Side-chain edits in a minibinder against a GRAM domain-containing protein

This site on a GRAM domain-containing protein posed a mixed chemical problem. Hydrophobic side chains lay among charged residues and exposed backbone, so a binder had to cover greasy surface while accommodating the polar groups around it.

The target sequence was: MGEPSYSTNPEFDSGPWATISSGMKVLAKRGRLVVADGHLGLFRENGDLINSAPLASVELKKGFTYSLSSIPQLSVGGTKYKVMVSYEHSIEHGLGDQQAKEIQYEENDKLSEVIRRHGGKA

The starting design, a helical minibinder of 68 residues, was: QPLTEKQKAELLKKIIKVMIKAKEEGFTEKQFEEEKRKIALEVTGDPDSELAGFFLYFVIFLMIDLVN

Predicted structure:
């Protein structure tokens, strides 16, 4: 009843499990990353918009640490974010660290493909 | 048992050094995971401590820009 309602069928939806930071500031511990209607949106726990941008302008970058962490950098609307799309969900549901990271690699691959399909960089 | 503030401070300090070394030397995933287990052992007495592991991962998340 009080949860946000999405009227479209998203191409990617983290659910309320995305941890989002910019620099050293945690913007949401259980926020949400949604790809719908040609846009990527980042949202706080309460549903407030952090930022959004057309997918063609989005970049998902895998730096040196990606093979160690499963955490990519995401450029949205000219701002760089670090996003853990699924780790919190996995840990909350009893999975170990390695399995949580493996699932996150898989989810990042899905997100990367969606970004590329719409002209973004991933 | 919850991690003490002293343990958190030690975990933070040690993992930052390992992240810098990992970048400088090009650690494999296996090498990096071994260092994480060593840190957990040194600080908590349990190389497989779940609480230490989760704390270290969160520190890595926050500090990733310093080593990328």
């Amino acid at each position: 009843m009080g949860e946000p309602s999405y009227s479209t069928n998203p191409e990617f939806d983290s659910g309320p499990w995305a941890t989002i930071s910019s620099g050293m500031k945690v913007l949401a511990k259980r926020g949400r990353l949604v790809v719908a209607d040609g846009h990527l949106g980042l949202f706080r726990e309460n549903g407030d918009l952090i930022n959004s941008a057309p997918l063609a302008s989005v970049e998902l970058k895998k730096g040196f640490t990606y093979s160690l962490s499963s955490i990519p950098q995401l450029s949205v609307g000219g701002t760089k974010y670090k996003v853990m799309v699924s780790y919190e969900h996995s840990i909350e549901h009893g999975l170990g660290d390695q399995q949580a990271k493996e699932i996150q690699y898989e989810e990042n691959d899905k997100l990367s493909e969606v970004i590329r399909r719409h002209g973004g960089k991933a | 048992q919850p991690l003490t503030e002293k343990q958190k401070a030690e975990l933070l300090k040690k993992i930052i050094k390992v992240m810098i070394k990992a970048k400088e030397e090009g650690f494999t995933e296996k090498q990096f995971e071994e260092e994480k287990r060593k840190i957990a052992l040194e600080v908590t007495g349990d190389p497989d401590s779940e609480l230490a592991g989760f704390f270290l991962y969160f520190v890595i998340f926050l500090m990733i820009d310093l080593v990328n």

All structures and outcomes here were computed, not measured, and real binding may differ. Each mutant was made from the best design so far, the incumbent, and compared with it.

1. F58Y added a hydroxyl to Phe58, in the binder's third helix, which only grazed the target's Val26. The predicted effect was positive, and this mutant became the incumbent. Tyr58 rested against the target's Met84 and hydrogen-bonded to Glu88, suggesting that an underused ring had found both a surface and a polar partner.

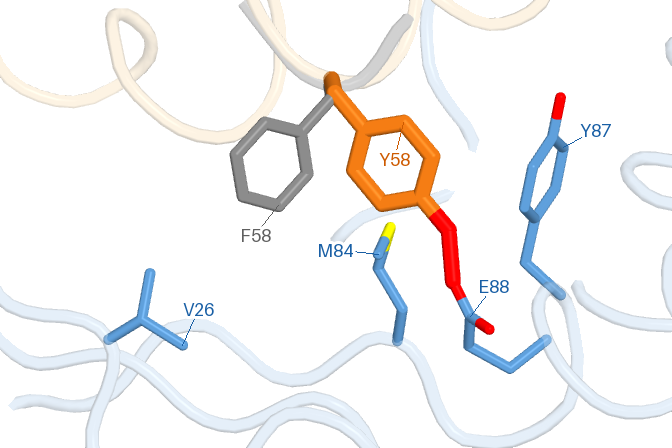
F58Y beside target Val26, Met84, Tyr87 and Glu88, with the old side chain gray, the new one orange and target residues blue. Throughout, dashed lines are the polar contacts of just the one model drawn; the text counts only contacts that most of the models share.

2. K23I put a branched hydrophobe in the first helix, where Lys23 lay against the target's Phe64. The modelled interface deteriorated, so lysine stayed. Ile23 still touched Phe64, but the binder's Ile64 lost contact with the target's Ile71, so the cost may have arisen away from the edit.

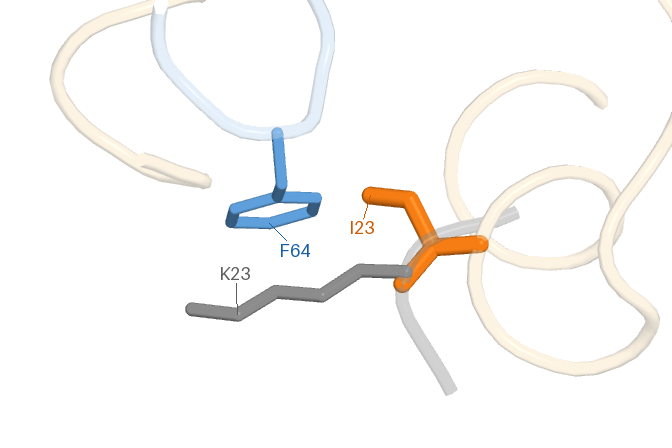
K23I beside target Phe64.

3. Y57F removed the hydroxyl from Tyr57 in the third helix. That tyrosine nestled among the target's Ser69, Ile71, Met84, Tyr87 and Lys101, hydrogen-bonding to Ser70, Gln104 and the backbone of Ser69. The predicted effect was strongly negative, and the edit was dropped. No reliable pose emerged, probably because a ring without a hydrogen-bond donor could not satisfy this partly polar pocket.

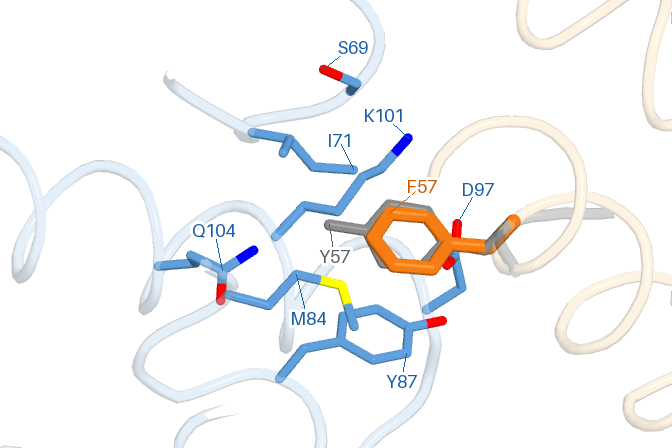
Y57F among target Ser69, Ile71, Met84, Tyr87, Lys101 and Gln104.

4. K23M exchanged the binder's lysine next to target Phe64 for a flexible, uncharged chain. The modelled interface deteriorated sharply, leaving the incumbent in place. This mutant could not be placed with confidence. Since both hydrophobic replacements fared worse, lysine's charge may have mattered, though the contacts did not show why.

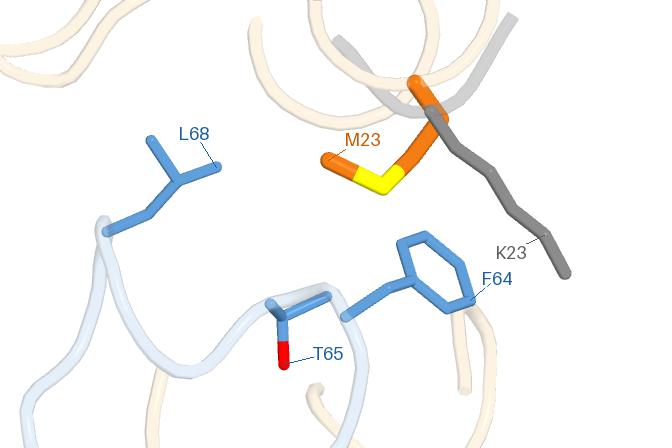
K23M near target Phe64, Thr65 and Leu68.

5. A9E introduced an acid at Ala9, a first-helix residue with no consistent target contact. The predicted effect was neutral, and the edit was not kept. Glu9 found no steady partner either, presumably because it lay too far from the interface.

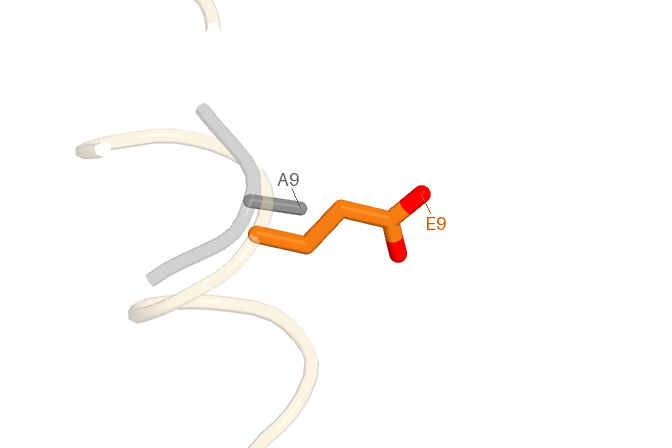
A9E, with no target residue close enough to be drawn.

6. E29Q neutralized Glu29 in the second helix, which brushed the target's Ser67, Leu68, Gln98, Lys101 and Tyr105. The modelled interface was essentially unchanged, and the incumbent stood. Gln29 kept those light contacts except the one with Lys101, suggesting that the charge contributed little in this design.

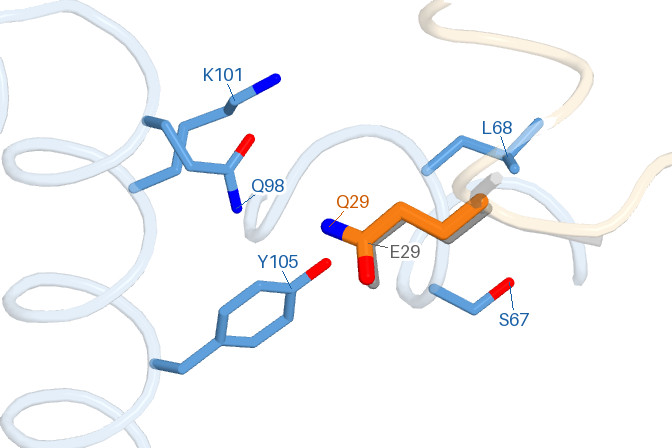
E29Q near target Ser67, Leu68, Gln98, Lys101 and Tyr105.

7. Y57W put an indole in place of the binder's tyrosine, which sat against target Met84, Tyr87 and Lys101 and bonded to Ser69, Ser70 and Gln104. The modelled interface improved greatly, and the edit joined F58Y in the incumbent. Trp57 kept only the hydrogen bond to the Ser69 backbone, while packing against Met84, Tyr87, Ala100, Lys101 and Gln104. Elsewhere, binder Phe54 gained packing and a backbone hydrogen bond with target Tyr87, and binder Glu50 reached target Gly96. The target's Asp97 lost its salt bridge to binder Lys36, but also its proximity to the like-charged Glu33. The larger ring probably filled the pocket better while still supplying a donor.

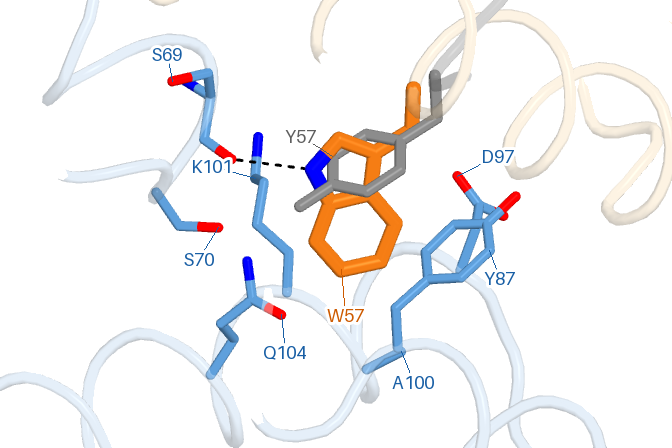
Y57W among target Ser69, Ser70, Tyr87, Ala100, Lys101 and Gln104.

8. M63Q placed an amide in the third helix, where Met63 leaned on the target's loop residue Met24. With a strongly negative predicted effect, the mutant was set aside. It had no dependable pose, perhaps because glutamine, although similar in length, was too polar for a contact between methionines.

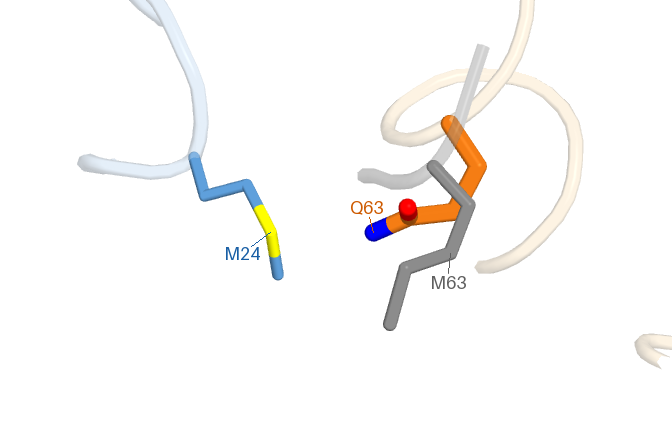
M63Q, laid onto the incumbent's pose, beside target Met24.

9. F32Y added a hydroxyl to Phe32, the second-helix ring resting on the target's Leu68. The modelled interface deteriorated severely, and phenylalanine was retained. The binding arrangement became uncertain. A leucine side chain offers no hydrogen-bond partner, so the hydroxyl may have been costly to bury or simply too bulky.

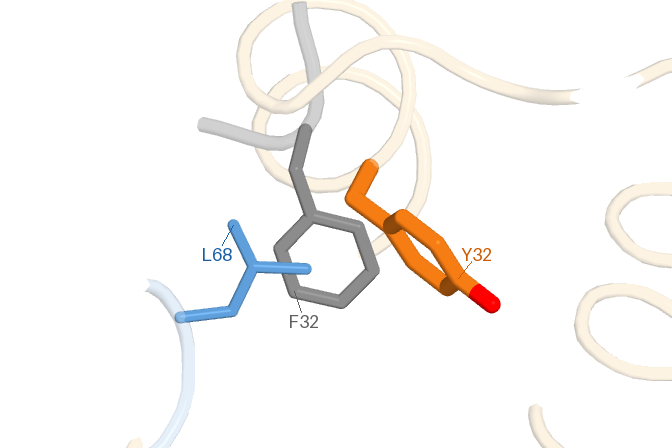
F32Y beside target Leu68.

10. F32V replaced the same binder ring on target Leu68 with a small, branched side chain. The predicted effect was heavily negative, and the incumbent remained. No trustworthy pose was found. Valine probably lacked the reach and is also less suited to helices. Together with F32Y, this suggested narrow requirements for size and polarity.

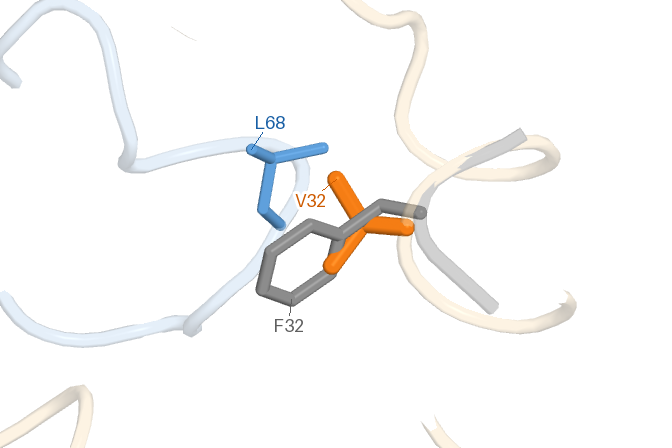
F32V, laid onto the incumbent's pose, beside target Leu68.

11. F61I altered Phe61 in the third helix, which covered the target's strand residues Thr19, Ile20, Ser21, Lys82, Val83 and Met84, along with loop residue Ile71. A steep deterioration of the modelled interface ruled the edit out. The mutant lacked a credible pose, plausibly because a compact, branched group could not span the surface that a flat ring had covered.

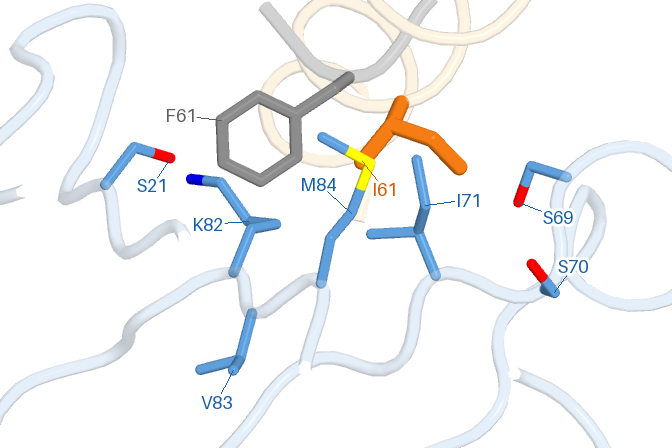
F61I, laid onto the incumbent's pose, near target Ser21, Ile71, Lys82, Val83 and Met84.

12. E29H brought an imidazole to the binder's Glu29, which now lightly touched target Ser67, Leu68 and Lys101. The predicted effect was strongly negative, so glutamate stayed. The pose shifted, with His29 only skimming Leu68. Binder Phe61 lost contact with target Ile20, and binder Asn68 lost its hydrogen bond to the backbone of target Thr65. Because glutamine had been tolerated earlier, the ring's shape seemed a likelier cause than the missing charge.

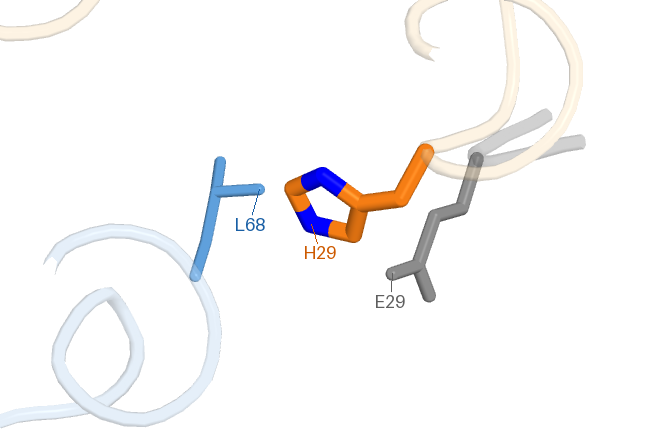
E29H beside target Leu68, with the old binder laid onto the new pose.

13. F61M substituted a flexible chain for the binder's ring across the target's strands and Ile71. The modelled interface deteriorated drastically, and the edit was discarded. The mutant could not be reliably positioned. Neither methionine nor isoleucine had sufficed, which pointed to a need for aromatic breadth as well as hydrophobicity.

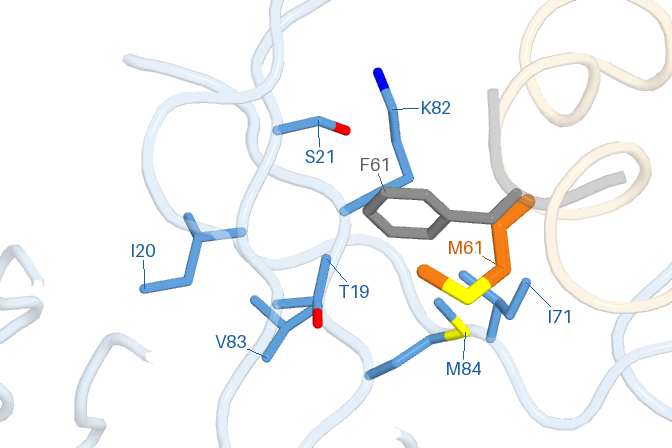
F61M, laid onto the incumbent's pose, near target Thr19, Ile20, Ser21, Ile71, Lys82 and Met84.

14. D65Y put an aromatic ring at Asp65, the third-helix acid paired with the target's Lys82. The predicted effect was large and negative, and the incumbent held. No convincing pose remained. Loss of the salt bridge was a likely cause, though this edit could not separate charge from added bulk.

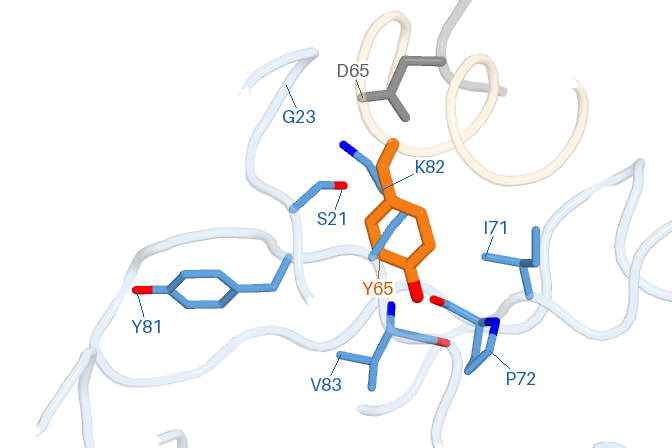
D65Y, laid onto the incumbent's pose, near target Ser21, Gly23, Ile71 and Lys82.

15. W57R placed a cation where the binder's Trp57 bonded to the target's Ser69 backbone and contacted Met84, Tyr87, Ala100, Lys101 and Gln104. The modelled interface deteriorated, so tryptophan was kept. Arg57 preserved the backbone bond and formed a salt bridge with target Asp97, but sat near the positive Lys101 and no longer packed against Ala100 or Gln104. Among other shifts, binder Lys36 regained Asp97, while binder Phe54 lost its hydrogen bond to Tyr87. A donor apparently sustained the pose, but new salt bridges did not seem to replace the indole's fit.

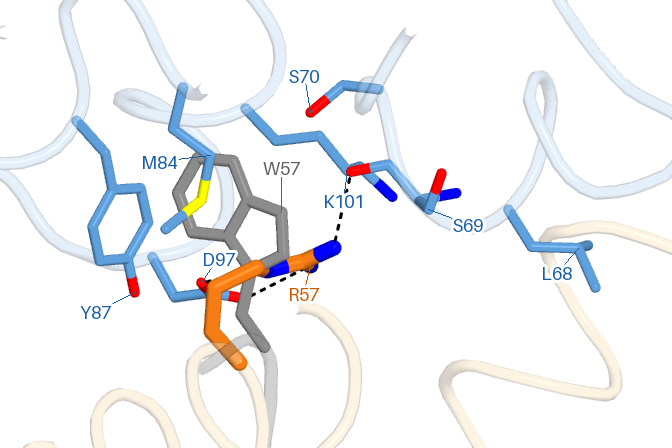
W57R among target Ser69, Met84, Tyr87, Asp97 and Lys101.

16. E50K reversed the charge of Glu50, a third-helix residue touching the target's Gly96. The modelled interface improved, making this mutant the incumbent. Lys50 lay along the target's Leu95 and Gly96 and hydrogen-bonded to the backbone of Gly94. Binder Lys36 recovered its salt bridge with target Asp97, and binder Glu33 met target Gln98, though it also moved near the like-charged Asp97. Lysine probably suited this loop because it could donate to a backbone carbonyl, which glutamate could not.

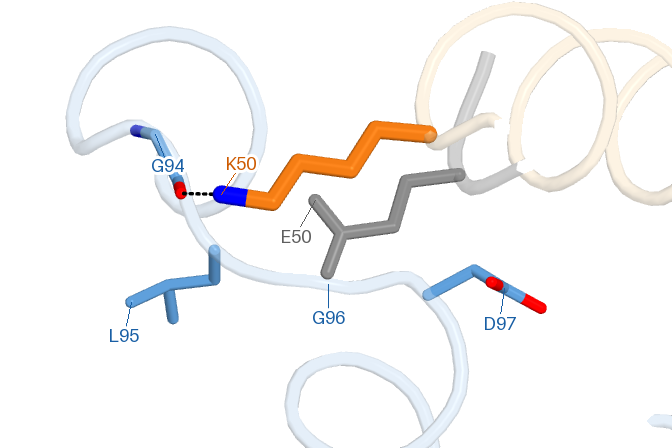
E50K beside target Gly94, Leu95, Gly96 and Asp97.

The best design overall carried E50K/Y57W/F58Y, and its modelled interface was confidently placed and greatly improved over the start. Its sequence was: QPLTEKQKAELLKKIIKVMIKAKEEGFTEKQFEEEKRKIALEVTGDPDSKLAGFFLWYVIFLMIDLVN

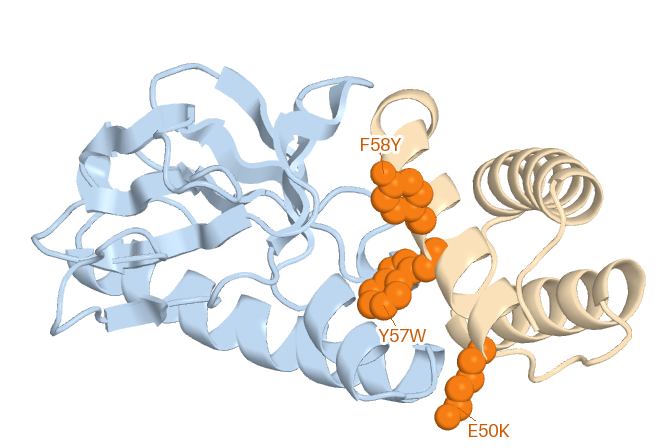
The final complex, with the target pale blue, the binder pale orange and the E50K/Y57W/F58Y side chains as orange spheres.

The predictions favored an interface carried mainly by the binder's third helix. Position 57 did best with a large aromatic donor to the target's Ser69 backbone, and position 50 with a lysine reaching the target's Gly94 loop. Tyrosine was preferred at 58, although its target partners had become Lys29 and Tyr87 in the final model. The predictions also favored keeping the binder's Phe61 across the target's strands, Met63 against Met24, Asp65 opposite Lys82 and, from the second helix, Phe32 on Leu68.

They argued against shrinking the binder's rings at 32 and 61, adding polarity at 32 or 63, removing the donor or adding a positive charge at 57, and trading the acid at 65 for a bulky ring. Even modest contacts called for care, since hydrophobes at 23 and histidine at 29 were disfavored. Overall, the modelled site preferred closely fitted hydrophobic side chains, combined with donors that reached its exposed backbone.